Side-chain substitutions in a nanobody against a bacterial exonuclease domain

A phenylalanine projects from a helix of the target, a bacterial exonuclease domain-containing protein, into a group of mostly nonpolar nanobody side chains. Nearby, acidic target residues pair with basic residues of the nanobody's binding loops (CDRs).

Target sequence: MRYTTDIVIIDLEASCPPEDEGDNSIERSSIIEIGAVRLDRRSLAEVGSFSELVRPEDYPIVPFITGITGITPDMVRDKDTFDQVGGRFLEWYGPRNKAIIAAFGAYYDIPLLRKECARYGLDFRGSIAGGAFDIRAVATVWLAANDHRTSGLTLGSILDKMGIGDRFTAHRAVEDARAAAAVLQMHHLGHALD

Starting nanobody: EVQLVESGGGLVQPGGSLTLSCAASGFTFSDANLAWYRQAPGKKRELVAGVFLKTKPRYMDSVKGRFTISRDNAKNSVYLQMNSLRAEDTAVYYCAAFQRKIGGKRYWGQGTLVTVSS

In silico complex, binder last:
């Protein structure tokens, strides 16, 4: 099996205004954590990772956000803002033709990353090409092929159906990215690596 | 369609207890973050307690030790046990369900009134 490039799977945590009961729109969200793993294009082994917290500039981290993300105000108080952390992420990701980006729920994470890069003048397109894919779609194909329900599923429940749910206990963004990577490994290899 | 139906509100004397219940349908309950909010007259809606997928249950400071949130995935229900009630706990209490990611849809119940009065 051979992908054209390495695969970078991301997971983002974000904050937003808590008292706005409507949608948690991408425009109103600020990234507070970036997690990613890089998979080798041939073996799908993890060959790199990225894990940084981000100090938000729009909204304080309120109890609801801490409950969902596990990120407290104290954890981000002395961290760099997205201008710096986003820059380090793009440097780690590398130039455009070295990787393809993916996420579980890519419809949220990838546009959010693009919006935050644009907000701070970071060169998103210098690293991340137009091609991307959603690990949820990979999971859907696997579930259907194995006679499981394909709707209403979380990453955790999918991993349980794959028999590897017990391998992922911490829910920092890099661990969630690693869990999403295991879906791809299971689909192609019939097992998770490690 | 998603539904959240609260019950258990009412009139109670200071120092009394109530159990609020919220029955949920129309989504995968075991994969949702669940919370109770309240809104007193003239105030913003505020988080009272939450039971989350990633973290331990959380409580606002003024209710710690008095309130307990719990979930029953078999019954698709979330509960708020309220003990040692005070006048300032008077509010409309709302059940809420949230998807795993912050960008997911939020679902709200219609609310149940709790009145703490001597």
């Amino acid at each position: 099996m051979r992908y054209t490039t390495d695969i970078v799977i991301i997971d983002l945590e974000a904050s937003c205004p808590p008292e706005d009961e409507g949608d948690n729109s991408i425009e109103r969200s600020s990234i507070i954590e970036i997690g990613a793993v890089r998979l080798d294009r041939r073996s799908l082994a993890e060959v790199g990772s990225f894990s940084e917290l981000v100090r938000p500039e729009d909204y304080p981290i309120v109890p609801f956000i801490t409950g969902i993300t596990g990120i407290t105000p104290d954890m981000v108080r002395d961290k760099d803002t997205f201008d710096q952390v986003g820059g380090r992420f793009l440097e780690w990701y590398g130039p455009r033709n070295k990787a393809i980006i993916a996420a579980f729920g890519a419809y949220y994470d990838i546009p959010l990353l693009r919006k935050e890069c644009a907000r701070y003048g970071l060169d998103f397109r210098g690293s991340i090409a137009g091609g991307a894919f959603d690990i949820r779609a990979v999971a859907t194909v696997w579930l259907a092929a194995n006679d499981h329900r394909t709707s209403g599923l979380t990453l955790g429940s999918i991993l349980d159906k794959m028999g590897i749910g017990d391998r992922f206990t911490a829910h920092r963004a890099v661990e969630d990215a690693r869990a999403a990577a295991a879906v791809l490994q299971m689909h192609h290899l019939g097992h998770a690596l490690d | 369609e998603v539904q959240l139906v609260e019950s258990g509100g009412g009139l109670v004397q200071p120092g009394g207890s109530l159990t609020l219940s919220c029955a949920a349908s129309g989504f995968t309950f075991s994969d949702a973050n669940l919370a109770w909010y309240r809104q007193a007259p003239g105030k913003k809606r505020e988080l009272v307690a939450g039971v989350f997928l990633k973290t331990k249950p959380r409580y606002m400071d003024s209710v710690k030790g008095r309130f307990t949130i719990s979930r029953d995935n078999a019954k698709n229900s979330v509960y708020l046990q309220m003990n040692s009630l005070r006048a300032e706990d008077t509010a409309v209490y709302y059940c809420a369900a949230f998807q795993r990611k912050i960008g997911g849809k939020r679902y709200w119940g219609q609310g149940t009134l709790v009145t703490v009065s001597s």

All structures and outcomes here are model-based predictions, untested by experiment. Residues are numbered sequentially along each chain, not by an antibody scheme. Every substitution is made in the binder and judged against the template, the best design so far.

1. The binding prediction for valine in place of Lys54, in CDR2, is a large loss. The lysine forms salt bridges with target Glu13 and Asp176, lies against Thr69 and His171, and hydrogen-bonds to the His171 backbone. The variant cannot be placed reliably, but a short, uncharged valine presumably forfeits the ion pairs.

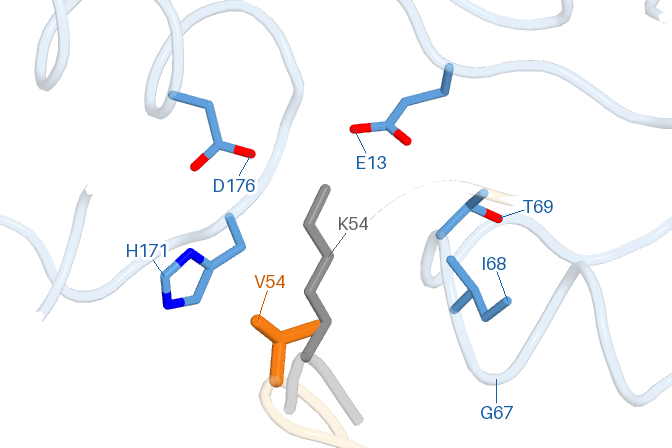
Valine in place of Lys54, overlaid on the template pose near target Glu13, His171 and Asp176, with the old side chain gray, the new one orange and target residues blue. Each close-up shows one of several predicted models, with close polar atoms joined by dashes; the discussion ignores those that don't recur across predictions.

2. The variant with glutamine in place of Phe52 and methionine in place of Arg58, both in CDR2, is modelled as a weaker binder. In the template, Phe52 covers target Gly67 and Ile68, and Arg58 rests on Thr66. No dependable pose emerges for the variant, and either substitution could be responsible.

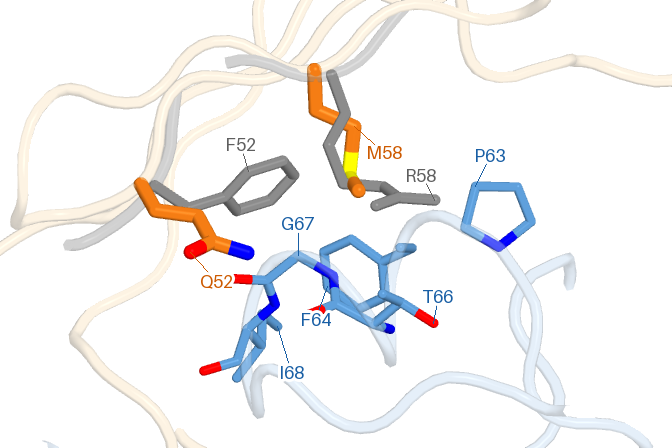
Glutamine at 52 and methionine at 58, overlaid on the template pose beside target Thr66, Gly67 and Ile68.

3. Phenylalanine in place of Arg106, in CDR3, gives a much tighter predicted binder. The arginine touches target Phe64 and hydrogen-bonds to the Asp20 backbone; the new ring lies against Phe64 and Glu19. The pose shifts, bringing binder Ala35 onto target Phe64 and binder Phe98 onto target Ile68, although some other CDR3 contacts lapse. Better nonpolar packing around the helix probably explains the gain. This variant becomes the template.

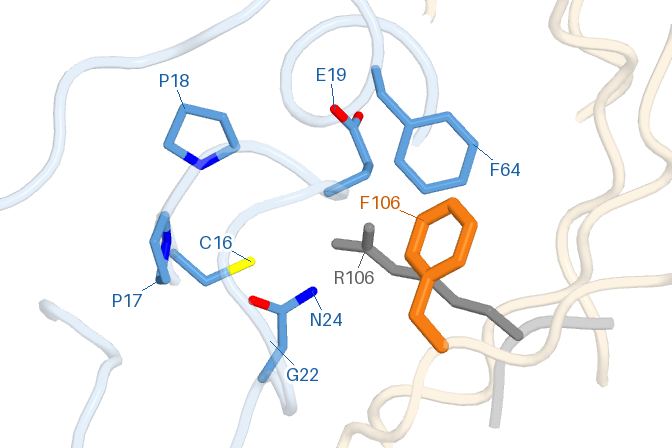
Phenylalanine in place of Arg106, with target Pro18, Glu19 and Phe64.

4. The binder receives alanine in place of Thr28, in CDR1, and isoleucine in place of Phe98, in CDR3. Severe impairment of binding is predicted. Alanine scarcely reaches target Gly152, on which threonine rests. Isoleucine still meets target Phe64 and Ile68, perhaps fitting less well than the ring, but the two effects cannot be separated.

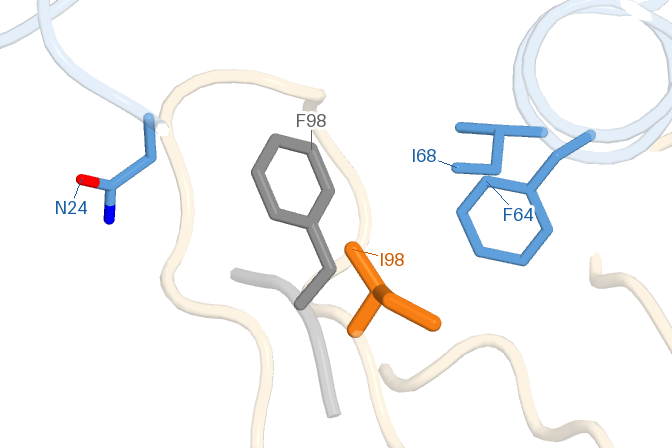
Isoleucine in place of Phe98, with target Phe64 and Ile68.

5. The sequence containing glycine in place of Lys54 and asparagine in place of Thr55 is expected to bind far more loosely. Asparagine preserves threonine's hydrogen bond to the target Gly67 backbone and adds one to Ile68. Glycine keeps a backbone hydrogen bond to target His171 but loses the salt bridges to Glu13 and Asp176, which is the likelier cause.

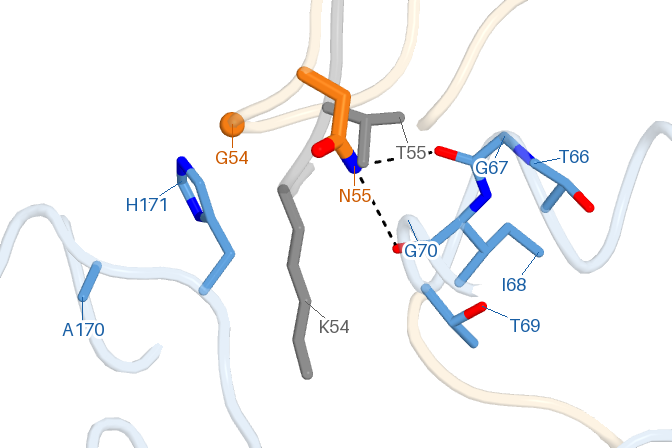
Glycine at 54 and asparagine at 55, with target Gly67, Ile68 and His171.

6. If the binder takes isoleucine in place of Phe52 and histidine in place of Lys54, the complex is predicted to form far less readily. The template's Phe52 spans target Phe64, Gly67 and Ile68. The variant's pose is uncertain, but isoleucine offers less flat surface, and a mostly neutral histidine probably serves the acidic residues poorly.

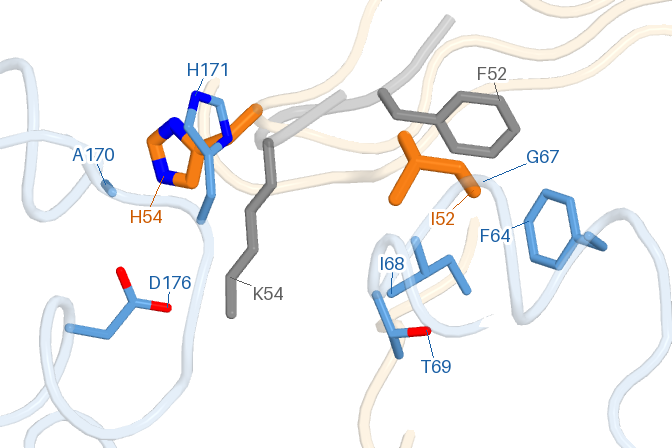
Isoleucine at 52 and histidine at 54, overlaid on the template pose near target Phe64, Ile68 and Asp176.

7. The prediction for isoleucine in place of Arg58 and asparagine in place of Phe106 is a large loss of binding. Isoleucine gives up arginine's packing against target Thr66 and Gly67. Asparagine leaves target Glu19 and Phe64 and only brushes the stretch from Glu21 to Asp23. The binder also shifts, shedding further contacts, so the damage may extend beyond either position.

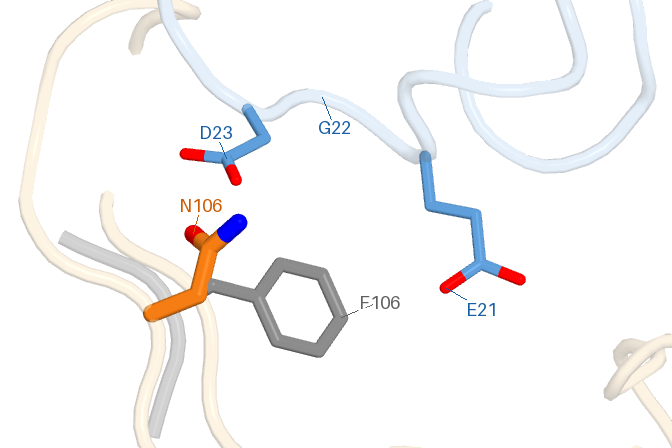
Asparagine in place of Phe106, with the template overlaid on the new pose near target Glu21, Gly22 and Asp23.

8. With aspartate in place of Gly103 and asparagine in place of Gly104, in CDR3, the modelled variant is a stronger binder. Both glycines merely graze target Asn24 and Ser25. Asn104 now rests on target Tyr108, while Asp103 just reaches target Tyr107. Binder Lys101 gains hydrogen bonds to target Leu12 and Arg136. Added contact or a less flexible loop could account for the gain, and both substitutions enter the template.

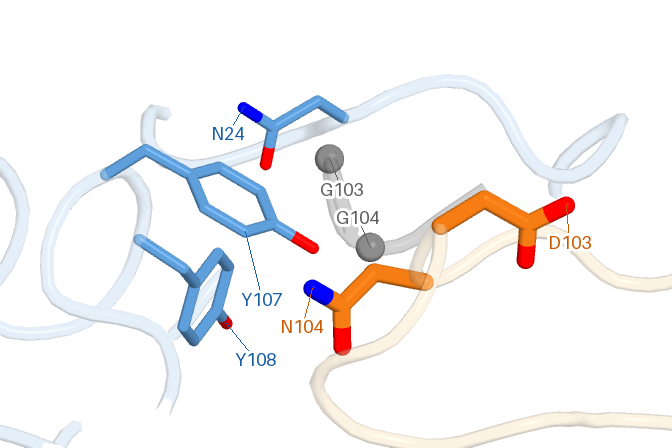
Aspartate at 103 and asparagine at 104, with target Asn24, Tyr107 and Tyr108.

9. Leucine in place of Phe98, together with serine in place of Lys105, gives a looser predicted binder. Leucine retains contact with target Phe64 and Ile68, and serine loses only a glancing approach to Gly22 and Asp23. The cost may be indirect, since binder Arg100 loses its bonds to target Leu12 and Glu13.

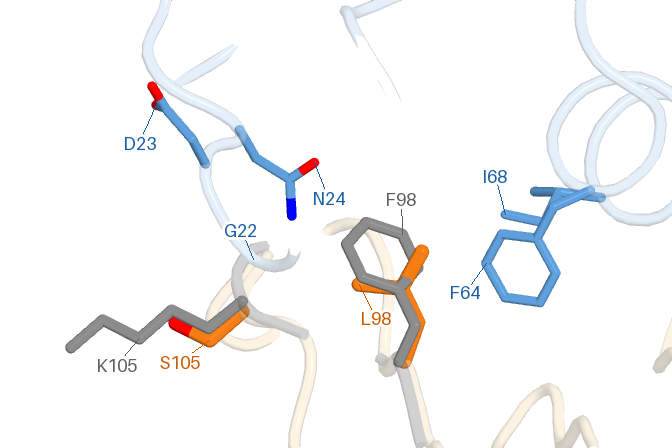
Leucine at 98 and serine at 105, with target Gly22, Asp23, Phe64 and Ile68.

10. The binder receives aspartate in place of Lys54 and glutamate in place of Asp103. Impaired binding is the computed result. Asp54 cannot form lysine's salt bridges with target Glu13 and Asp176, and may be repelled by them. Glu103 makes no lasting contact, but its predecessor makes little, so position 54 is the more plausible cause.

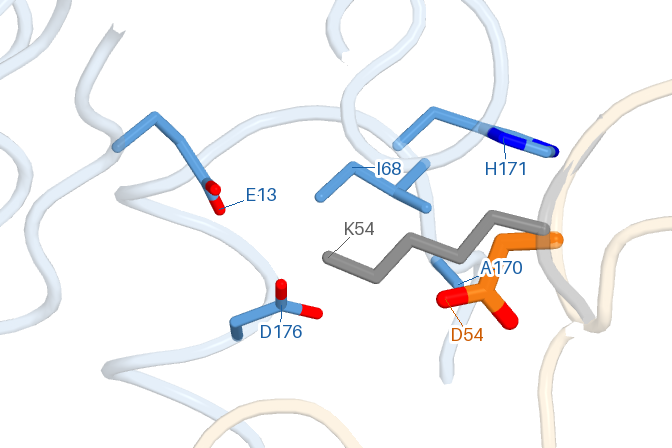
Aspartate in place of Lys54, with target Glu13, His171 and Asp176.

11. The sequence containing leucine in place of Ile102 and histidine in place of Phe106 is predicted to bind more loosely. Leucine keeps a backbone hydrogen bond to target Tyr107 but loses the packing against Gly152 and Leu153. Histidine stays on target Phe64 while exchanging Pro18 for Gly22. Both substitutions may reduce nonpolar contact along CDR3.

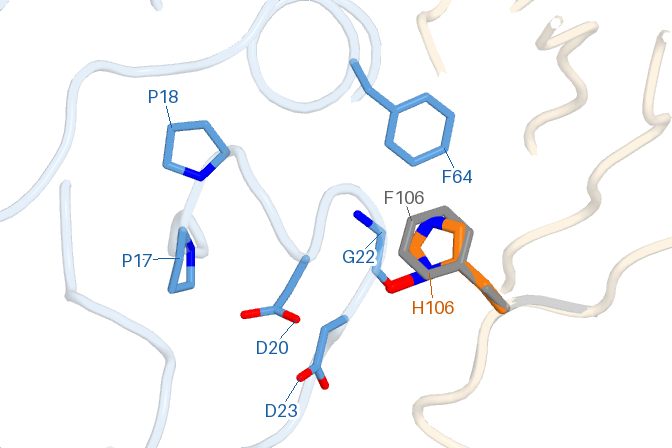
Histidine in place of Phe106, with target Pro18, Gly22 and Phe64.

12. If the binder takes arginine in place of Phe98, the complex is expected to form less readily. Phenylalanine touches both target Phe64 and Ile68, whereas arginine reaches only Phe64. A charged group probably suits this nonpolar patch poorly, and a new salt bridge from binder Arg100 to target Asp176 does not compensate.

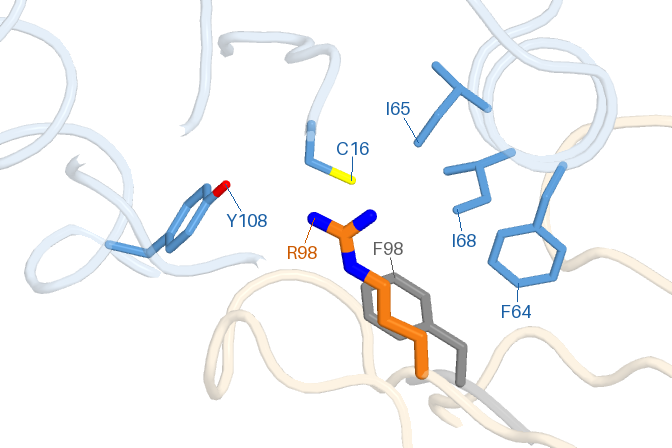
Arginine in place of Phe98, with target Phe64, Ile65 and Ile68.

13. The binding prediction for methionine in place of Phe98 is essentially no change. Like the ring, methionine lies against target Phe64 and Ile68. Aromaticity therefore seems dispensable here if the side chain is nonpolar and can adapt to the surface. The template keeps phenylalanine.

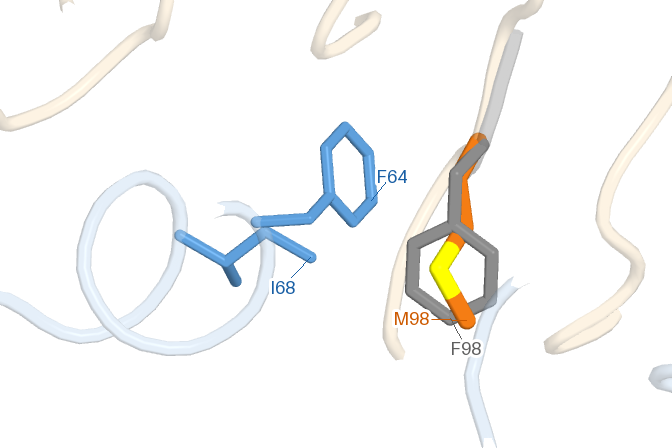
Methionine in place of Phe98, with target Phe64 and Ile68.

14. The variant with lysine in place of Arg58 is modelled as about equally strong a binder. Lysine maintains the contact with target Thr66 and also meets Gly67, suggesting that either long, basic side chain can lie along this part of the helix. Arginine stays in the template.

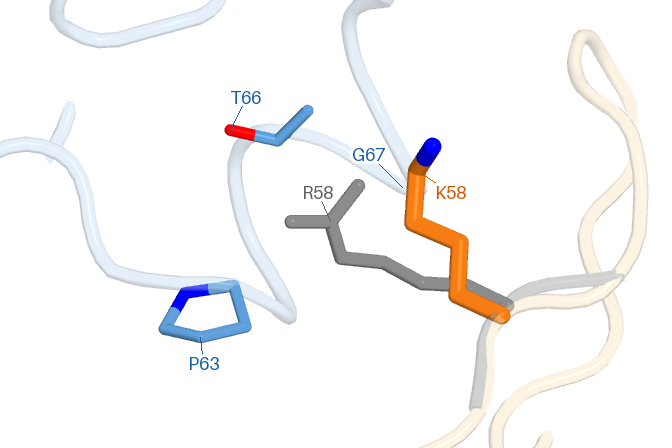
Lysine in place of Arg58, with target Pro63, Thr66 and Gly67.

15. Threonine in place of Asp31, in CDR1, with tyrosine in place of Arg100, in CDR3, gives a tighter predicted binder. Threonine surrenders aspartate's hydrogen bonds to target Thr154 and Ser157. Tyrosine keeps arginine's contact with target Ile68, replaces the Glu13 salt bridge with a hydrogen bond, and bonds to the backbone of Ala14 instead of Leu12. A ring with a polar tip may suit this boundary between nonpolar and acidic surfaces, though neither substitution is tested alone. Both pass into the template.

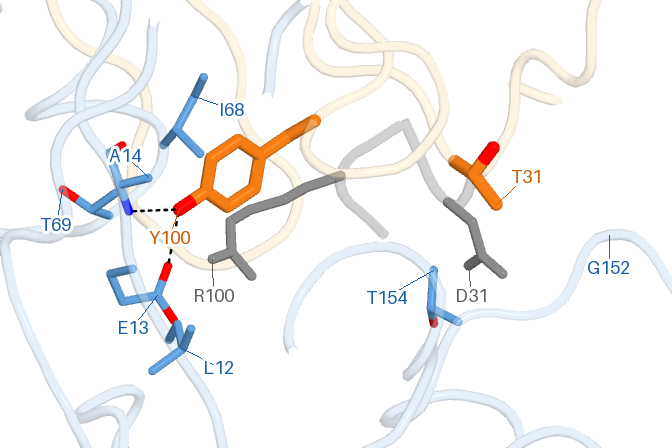
Threonine at 31 and tyrosine at 100, with target Glu13, Ala14, Ile68 and Thr154.

16. The binder receives tyrosine in place of Phe52 and isoleucine in place of Arg58. Binding is predicted to suffer. Tyrosine reproduces the contacts with target Phe64, Gly67 and Ile68, while isoleucine leaves Thr66 and only skims Pro63. Lost reach at position 58 is a reasonable explanation, although the added hydroxyl could also carry a cost.

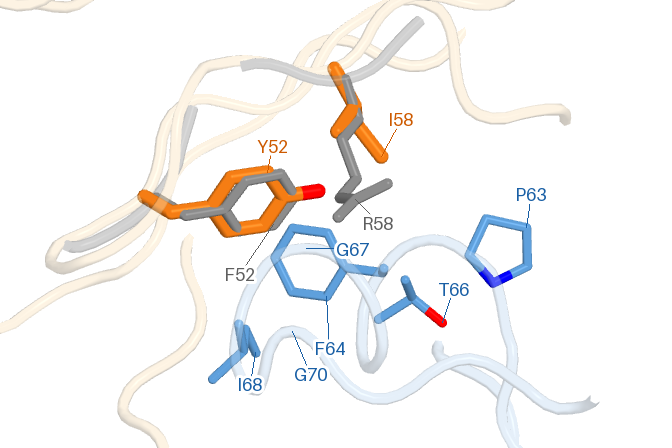
Tyrosine at 52 and isoleucine at 58, with target Pro63, Phe64, Thr66 and Ile68.

17. The sequence containing valine in place of Asn33, in CDR1, and leucine in place of Phe106 is computed to bind far more loosely. Valine keeps the contact with target Ile68 and adds Phe64; leucine keeps Phe64 and trades Pro18 for Glu19. Binder Ala35 and Thr55 lose some packing on the helix, but the contacts do not explain so large a loss.

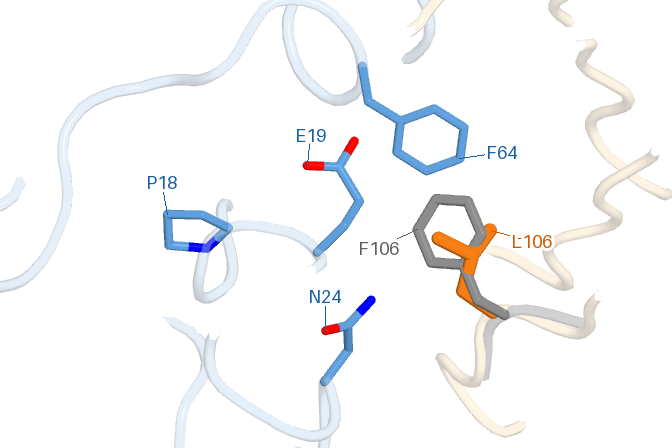
Leucine in place of Phe106, with target Pro18, Glu19 and Phe64.

The best design of the series is the variant from trial 15, which carries Thr31, Tyr100, Asp103, Asn104 and Phe106. Its interface is modelled with confidence, and its predicted binding is far better than that of the starting nanobody.

Final sequence: EVQLVESGGGLVQPGGSLTLSCAASGFTFSTANLAWYRQAPGKKRELVAGVFLKTKPRYMDSVKGRFTISRDNAKNSVYLQMNSLRAEDTAVYYCAAFQYKIDNKFYWGQGTLVTVSS

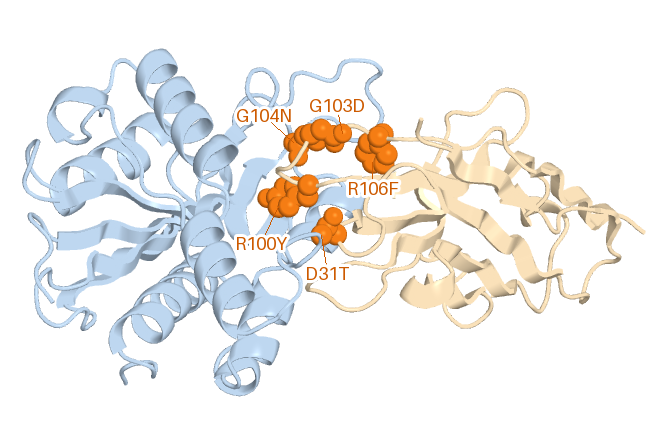
The whole final complex, with the target pale blue, the binder pale orange and the side chains that differ from the start as orange spheres.

Against this target, the predictions favor a nonpolar cover over the helix bearing Phe64, Gly67 and Ile68, supplied largely by binder Phe52, Phe98 and Phe106. Phenylalanine is strongly preferred to arginine at 106. Position 98 accepts phenylalanine or methionine, and position 58, beside target Thr66, accepts arginine or lysine.

They also favor positive charge facing the acidic patch. Binder Lys54 pairs with target Asp176, and every variant lacking it fares worse. Binder Lys101, never varied, pairs with target Asp11 and Asp109. Tyr100 with Thr31, and Asn104 with Asp103, are favored as pairs, with Tyr100 reaching target Glu13 and Asn104 reaching target Tyr108.

The clearest things to avoid are removing the lysine at 54 and placing arginine at 98 or 106. Branched aliphatic residues at 52, 58, 98 or 106, and more polar replacements for Phe52 or Phe106, also appear unfavorable, although that evidence comes only from paired substitutions.